The target was a Peptidase S24/S26A/S26B/S26C domain-containing protein from Thalassospira, possibly just one domain of it.

Target sequence: MTKYQALIGSLATTGTGTMKCFGSSMLPLLPNPSVCEYKRESTYRVGDIVFCKVNGRFIDAHKITKIGPDGRFMISNNHGHDNGWTRTIYGRVVRATAKDGAVSEFASRG

Starting antibody Fv, with heavy and light chains each numbered sequentially: VH: DVQLQESGPGLVKPSQSLSLTCSVTGYSITRNVLWSWIRQFPGNKLEWMGYISDSGLTSFNPSLKSRFSITRDTSKNQFFLKLNSVTTEDTATYYCTRWDLGGSLRIFWGQGTSVTVSS VL: DIQLTQTTSSLSASLGDRVTISCRASQDIGNFLNWYQQKPDGTVKLLIYYAKRLQSGVPSRFTASGSGRDYSLAISNLEQEDIATYFCQQFLSTPWTFGGGTKLEIK

This is the structural model for those sequences.
């Protein structure tokens, strides 16, 4: 069972899960690396950082930058790269913990 | 506290290159940071020029095309702007900024340095 | 590119007043918005990040609200030190962009 399949399973059964995320593509929003806590939502919004699938590829944590009239989500990193449009969102990041223990909170959708 | 100070020439001739240094002092986090340049034109309009991350990832404003670059020297706590082929439209006050990640987002601005591009 | 519009370019108010400065984005920016204060000497500091979060050390008389495309900064009990130009900035998508600024004067 891959880490992605494990997280999808946890989100489906409990509505929550965690996964370690790597890379600088989400600075300044997510430290590199981060342990990300996810929550499954009934709806998603511009600005949500999401675990999703775009064109057959899993995306650990990128942000929703647009919502189209057909309800699809544009997924982008924080440095100008668009991954593409998708309907497949598994959950959003509610908390990210850096290697040094610093916590970034996203639980409140202000 | 983290402090930033820009330095470099105040006057540059058209077609030459503008080079500026941003020096960072005080407590400094070496990971999970972005270094950025922002300029303010006469009339107060602000333009984000670009940034470089702690891993070396860059993002540049397309308005600058390939004229603009950012580099850094982490051993000296400095980062640098180079803008090639300047014109009088590049006359501005140049600010360096640093975005520090942690639990909260902290953004520090330098004091600004005035640059005039003129013959 | 995401445009930010601050329709009021200058604002005059009295000490002790409450003022509101608006910022409208050309699209939903998901609270990816900062507010900055630029003093007359050119010094810039962060007031508000992520649309509503007050930066440490900023007086509580600064508050912010908004979502989607529409954001505002409110300053209560105006003091002389509040003479400044106020800018919004989005960081949802590169290029990151700023509003045109609102200059606050105390009469």
């Amino acid at each position: 069972m891959t880490k992605y399949q494990a997280l999808i399973g946890s989100l489906a059964t409990t509505g929550t899960g965690t996964m370690k995320c790597f890379g600088s593509s989400m600075l300044p929003l997510l430290p590199n690396p981060s342990v990300c806590e996810y929550k499954r939502e009934s709806t998603y919004r511009v600005g949500d950082i999401v675990f999703c699938k775009v064109n057959g590829r899993f995306i650990d944590a990128h942000k929703i930058t647009k919502i189209g009239p057909d309800g699809r989500f544009m997924i982008s990193n924080n440095h100008g790269h668009d991954n593409g449009w998708t309907r497949t969102i598994y959950g959003r990041v509610v908390r990210a913990t850096a290697k040094d223990g610093a916590v970034s909170e996203f639980a409140s959708r202000g | 506290d983290v402090q930033l100070q820009e330095s470099g020439p105040g006057l540059v001739k058209p077609s030459q290159s503008l080079s500026l240094t941003c020096s960072v002092t005080g407590y400094s986090i070496t990971r999970n940071v972005l270094w950025s340049w922002i300029r303010q034109f006469p009339g107060n309009k602000l333009e984000w020029m670009g940034y470089i991350s702690d891993s070396g990832l860059t993002s540049f404003n397309p308005s600058l095309k390939s004229r603009f670059s950012i580099t850094r020297d982490t051993s000296k706590n400095q980062f640098f702007l180079k803008l090639n082929s300047v014109t009088t439209e590049d006359t501005a006050t140049y600010y360096c900024t640093r975005w520090d990640l942690g639990g909260s987002l902290r953004i520090f601005w330098g004091q600004g340095t005035s640059v005039t591009v003129s013959s | 590119d995401i445009q930010l519009t601050q329709t009021t370019s200058s604002l005059s108010a009295s000490l002790g007043d409450r003022v509101t400065i608006s910022c409208r984005a050309s699209q939903d920016i998901g609270n990816f918005l900062n507010w900055y204060q630029q003093k007359p000497d050119g010094t810039v500091k962060l007031l508000i990040y992520y649309a509503k979060r007050l930066q440490s050390g900023v007086p509580s008389r600064f508050t912010a609200s908004g979502s989607g495309r529409d954001y505002s900064l409110a300053i209560s009990n105006l003091e002389q030190e509040d003479i400044a130009t106020y800018f919004c900035q989005q960081f949802l998508s590169t290029p990151w962009t700023f509003g045109g600024g609102t200059k606050l004067e105390i009469k």

All structures and outcomes described here came from prediction, and no affinity was measured.

The first trial was heavy R31Y+L34A, both in CDR-H1. Heavy R31 only grazed target N32, while heavy L34 packed against L27 and P28 in a target loop. The variant ranked far lower, and the starting design remained the parent. The tyrosine brushed target N32 and K99, and the alanine held no steady contact. Heavy N32 gained packing on target N32, but light F32 lost its packing on target K63. Stripping the leucine from a hydrophobic patch was a plausible cause, although the pair did not separate the two mutations.

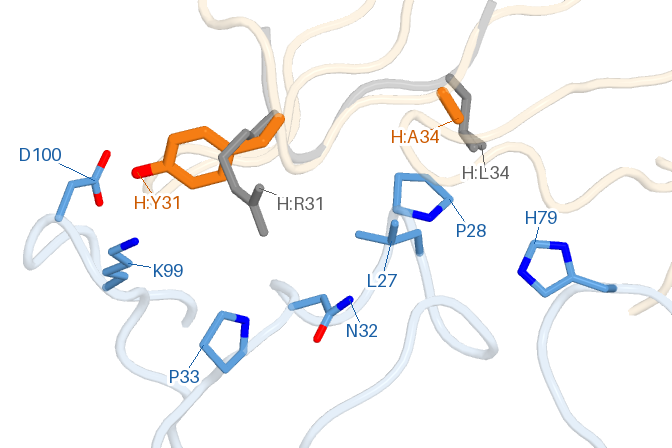
Heavy R31Y+L34A near target L27, P28, N32 and K99, with old side chains in gray, new ones in orange and target residues in blue. Dashes in these pictures mark polar contacts in a single prediction; the text goes by what most predictions agree on, which may be fewer bonds.

Light F91Y added a hydroxyl to a CDR-L3 ring that packed on target L29. It was computed to be unfavorable and was dropped. The antibody adopted a different pose, in which the tyrosine packed on and hydrogen-bonded to target H79. A polar tip may have suited the leucine's surroundings poorly, though the changed pose made any local explanation uncertain.

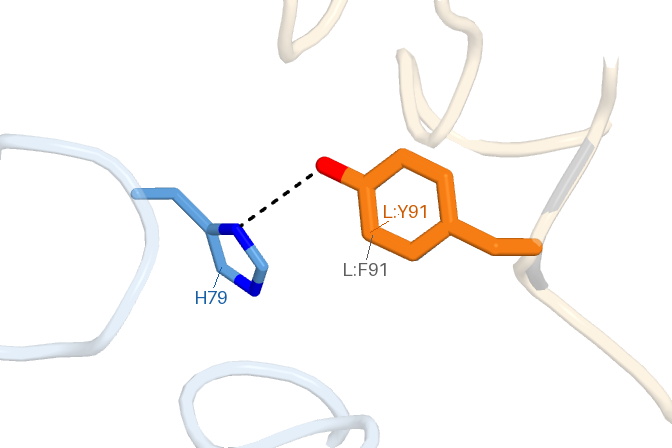
Light F91Y beside target H79, with the old binder laid onto the new pose.

Next came heavy S59F+G103A. S59, in CDR-H2, lay at the edge of target H79, and G103, in CDR-H3, skimmed the target strand from A102 to S104. The pair was predicted to be strongly deleterious and was not kept. No binding pose could be assigned with confidence. Both mutations added bulk close to the target, so crowding was possible at either site, and alanine might also have restricted a turn that needed glycine.

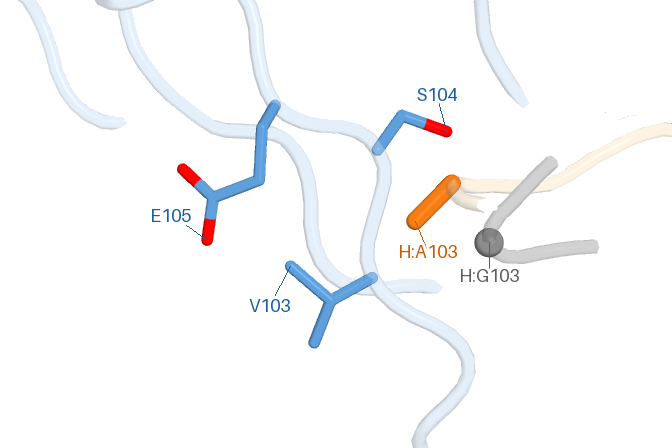
Heavy G103A beside target V103, S104 and E105.

Light L92A shortened a CDR-L3 leucine that packed on target V46, K63 and T65 and hydrogen-bonded to K63 through its backbone. This single mutation ranked far below the parent and was discarded. The prediction no longer settled on a reliable pose. Since alanine could still offer the same backbone groups, the missing side chain was the likely problem: leucine could cover the valine, the threonine methyl and the aliphatic part of the lysine at once.

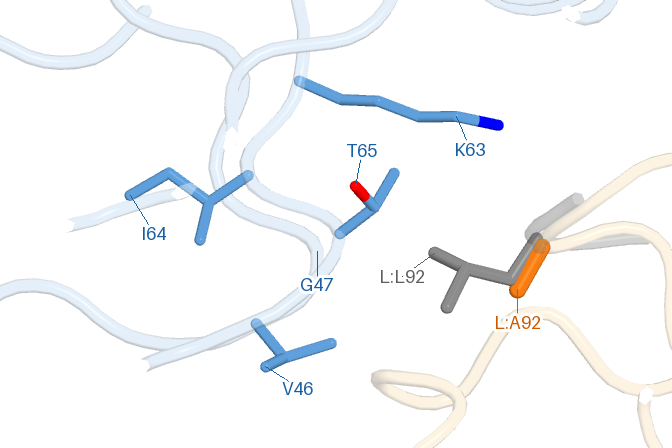
Light L92A among target V46, K63 and T65, with the variant laid onto the earlier design's pose.

Heavy S55H replaced a CDR-H2 serine that hydrogen-bonded to target S24. The result was inferior by the score, leaving the parent unchanged. The histidine bonded to target N32 instead. Exchanging one hydrogen bond for another was evidently not an even trade, perhaps because the short serine fitted beside S24 where a ring had to point elsewhere.

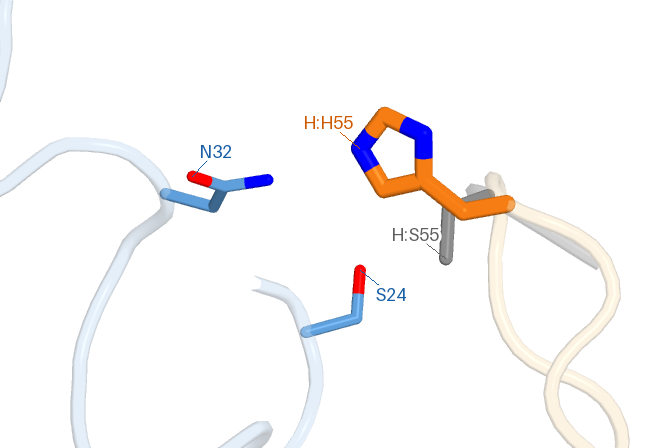
Heavy S55H with target S24 and N32.

The following trial combined heavy L101G+light Y50R. Heavy L101, in CDR-H3, packed on target P28, L30 and P31, and light Y50, in CDR-L2, packed on target L29. The combination ranked far higher and became the parent. The glycine barely reached P28, while the arginine hydrogen-bonded to the backbone of target E105 and packed on F106. Heavy G103 gained a backbone hydrogen bond to target S104, whereas light K52 and R53 lost their bonds to the backbones of target G110 and E105. Removing the leucine may have let CDR-H3 settle against the target strand, or the arginine may have provided a better anchor. This trial alone could not say which.

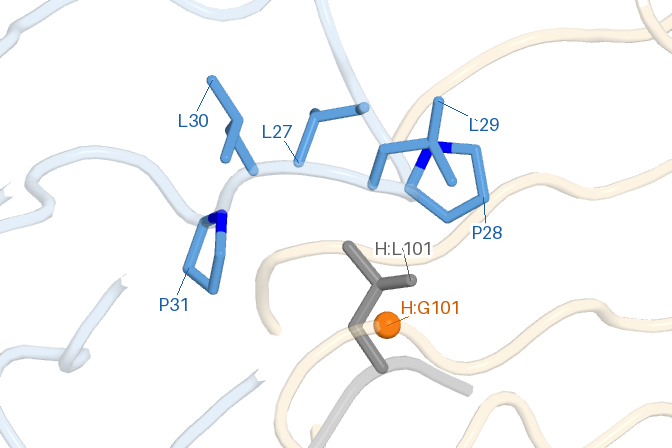
Heavy L101G against the target loop from L27 to P31.

Heavy Y51F removed the hydroxyl from a CDR-H2 tyrosine that packed on target H79 and hydrogen-bonded to both H79 and the backbone of N78. The mutation was predicted to be beneficial and was carried forward. Phenylalanine kept the packing on H79 and gave up both bonds. The ring therefore seemed to be the useful part. A hydroxyl must shed water to enter an interface, and these bonds may not have repaid that cost.

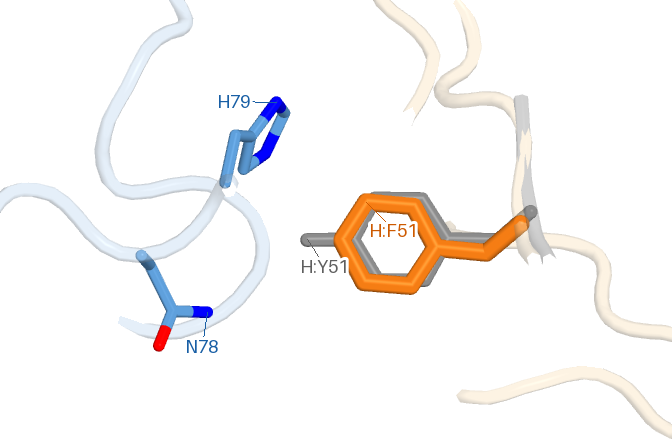
Heavy Y51F next to target N78 and H79.

Heavy R31Y was then tried alone, on a parent in which the arginine hydrogen-bonded to the backbone of target N32. It was predicted to be neutral, and the arginine stayed. The tyrosine made no lasting contact, and heavy L57 lost its packing on target S24. The arginine's bond thus appeared dispensable. This also pointed toward heavy L34A as the damaging mutation in the first trial, although the parent had changed since then.

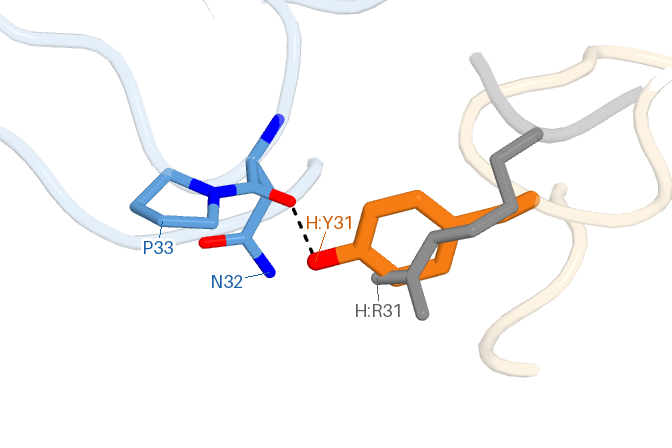
Heavy R31Y near target N32 and P33.

Light G30K+S93A altered two residues with only glancing contacts: G30, in CDR-L1, with target V46, G47 and G110, and S93, in CDR-L3, with target T65. The variant was computed to be highly unfavorable and was set aside. It yielded no trustworthy pose from which to read contacts. A lysine in place of glycine could have crowded the target or strained the loop, but a contribution from the lost serine hydroxyl could not be excluded.

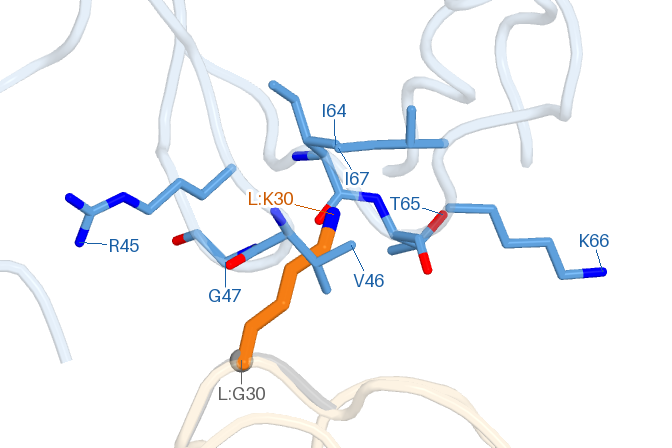
Light G30K near target V46 and G47, with the variant laid onto the earlier design's pose.

Light S93R put a long, charged side chain where the serine had just brushed target T65. It ranked far lower, so the serine was retained. The arginine itself looked well engaged, packing on T65, hydrogen-bonding to T65 and S76, and forming a salt bridge with D82 of the target. Light F91 also gained a backbone bond to target K63, and light W96 packed on target N78. Across the interface, however, heavy L57 lost its packing on target S24 and H79, and heavy S59 lost its packing on H79. Accommodating the arginine may have tilted the antibody, gaining light-chain contacts at the expense of CDR-H2.

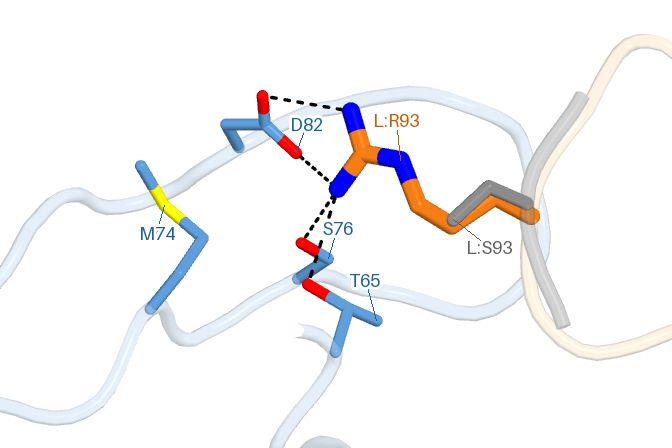
Light S93R with target T65, S76 and D82.

Light F32D exchanged a CDR-L1 aromatic, packed on target L29, G47 and K63, for a small acid. This design was superior by the score and took over as the parent. The aspartate formed a salt bridge with K63. In addition, heavy G102 made a backbone-to-backbone hydrogen bond with target P28, light R53 recovered its bond to the backbone of target E105, and light F91 packed on target L29 again. Pairing with the lysine's charge probably served better than covering it with a ring, and the smaller residue may have let neighboring loops draw closer.

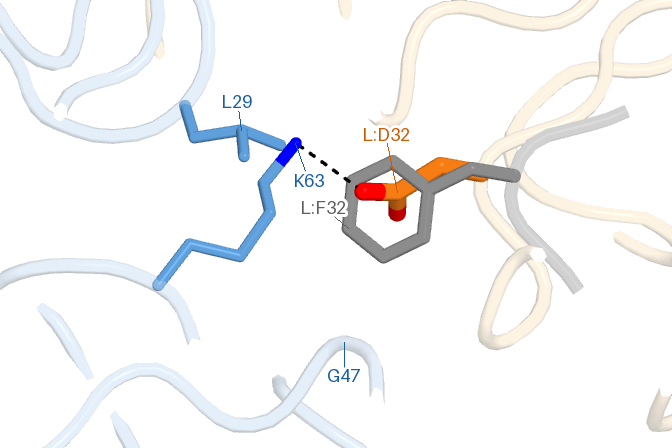
Light F32D with target L29, G47 and K63.

Heavy L34F+L57Y turned two leucines into aromatics. L34 packed on target L27 and P28, and L57, in CDR-H2, on target S24, S25 and H79. The variant was much inferior by the score and was not adopted. Phenylalanine kept both of its contacts, but tyrosine retained only H79. Heavy R31 also lost its bond to the backbone of target N32, and heavy S59 its packing on H79. The rings may have been too bulky for a close fit, though neither could be blamed individually.

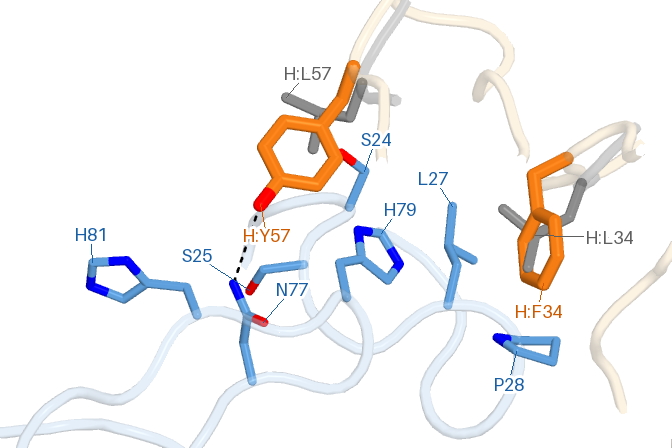
Heavy L34F+L57Y with target S24, S25, L27, P28 and H79.

Light G30S added a small side chain where the glycine lightly touched target V46 and G47. It was predicted to be strongly deleterious, and the parent stood. The serine hydrogen-bonded to the backbone of V46, but light Q27 lost its bond to the backbone of target T65, light D28 its packing on V46, and light F91 its packing on target L29. Together with the earlier lysine variant, this suggested that CDR-L1 needed glycine here, either for clearance or for its backbone conformation.

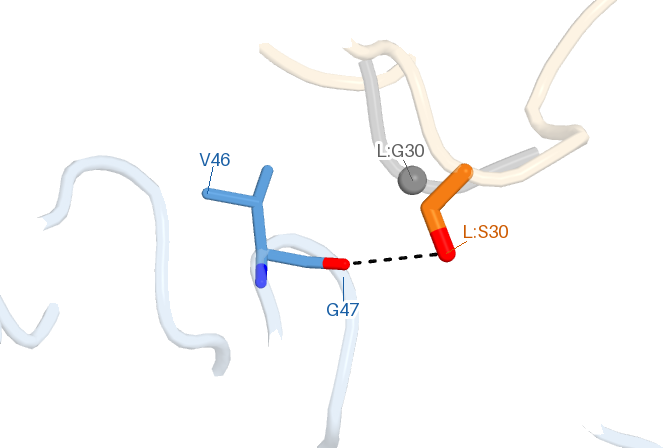
Light G30S against target V46 and G47.

Light R50Y restored the original tyrosine in place of the arginine that bonded to the backbone of target E105 and packed on F106. It ranked about level with the parent, which kept its arginine. The tyrosine made only faint contact with target L29, F106 and R109. Because undoing this mutation cost so little, heavy L101G was the likelier source of the pair's large gain, with the caveat that two other mutations had been added in between.

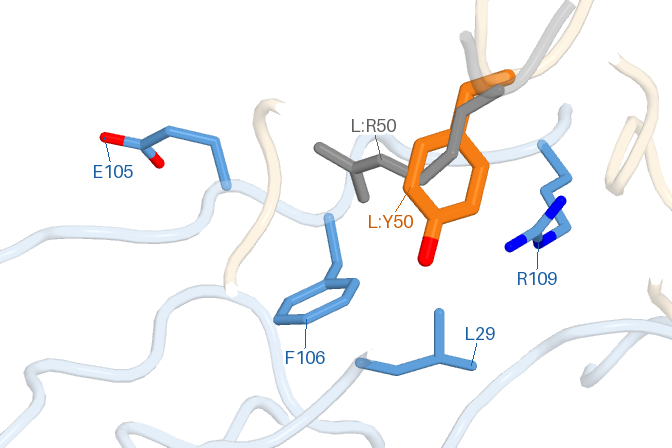
Light R50Y among target L29, E105, F106 and R109.

Heavy W99F+light L92S reduced two hydrophobic residues. Heavy W99, in CDR-H3, packed on target P28, while light L92 still packed on target V46, K63 and T65 and bonded to K63 through its backbone. The pair was computed to be very unfavorable and was rejected. No dependable pose emerged. Shortening light L92 alone had done the same earlier, so the serine could have been sufficient, and the cost of changing the tryptophan remained unknown.

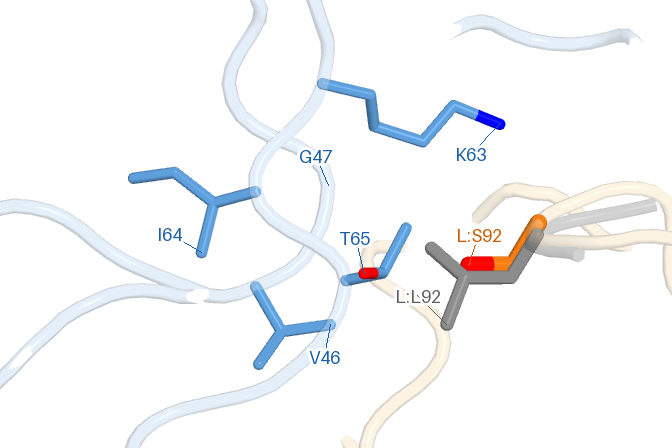
Light L92S among target V46, K63 and T65, with the variant laid onto the earlier design's pose.

The best design overall carried heavy Y51F+L101G and light F32D+Y50R. It ranked far higher than the start, and its interface was predicted with confidence.

Final sequences: VH: DVQLQESGPGLVKPSQSLSLTCSVTGYSITRNVLWSWIRQFPGNKLEWMGFISDSGLTSFNPSLKSRFSITRDTSKNQFFLKLNSVTTEDTATYYCTRWDGGGSLRIFWGQGTSVTVSS VL: DIQLTQTTSSLSASLGDRVTISCRASQDIGNDLNWYQQKPDGTVKLLIYRAKRLQSGVPSRFTASGSGRDYSLAISNLEQEDIATYFCQQFLSTPWTFGGGTKLEIK

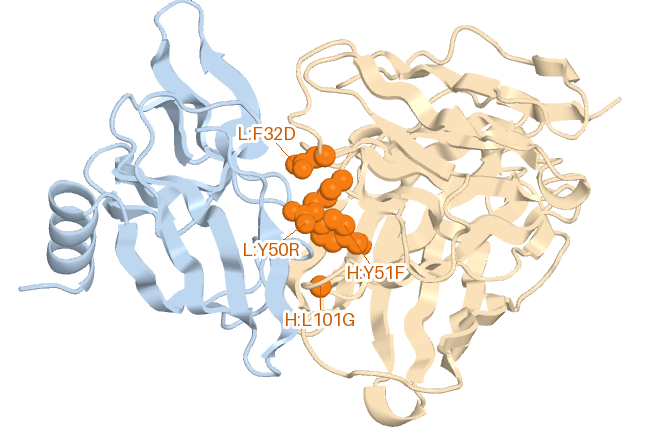
The whole final complex, with the target in pale blue, the antibody in pale orange and the side chains that differ from the start as orange spheres.

The predictions favored a binder that covered the target loop from L27 to P31 with hydrophobic side chains, supplied by heavy L34, W99 and L105 and light F91, and reinforced by heavy N32. Glycine at heavy 101, with its neighbors G102 and G103, appeared to let CDR-H3 make backbone bonds to target P28 and S104. Around target K63, the preferred combination was an acid at light 32 and leucine at light 92, the latter also covering V46 and T65, with glycine at light 30. Target H79 was better served by phenylalanine than tyrosine at heavy 51, alongside heavy L57 and S59, and target S24 by serine at heavy 55. Heavy 31 and light 50 each accepted arginine or tyrosine.

The predictions disfavored shortening light L92, adding a side chain at light 30, placing a hydroxyl on light F91, or putting arginine at light 93. Paired mutations also cautioned against resizing heavy L34 or enlarging heavy L57, S59 or G103. A new hydrogen bond or salt bridge was not enough on its own, as several variants gained one and still ranked lower when contacts elsewhere gave way.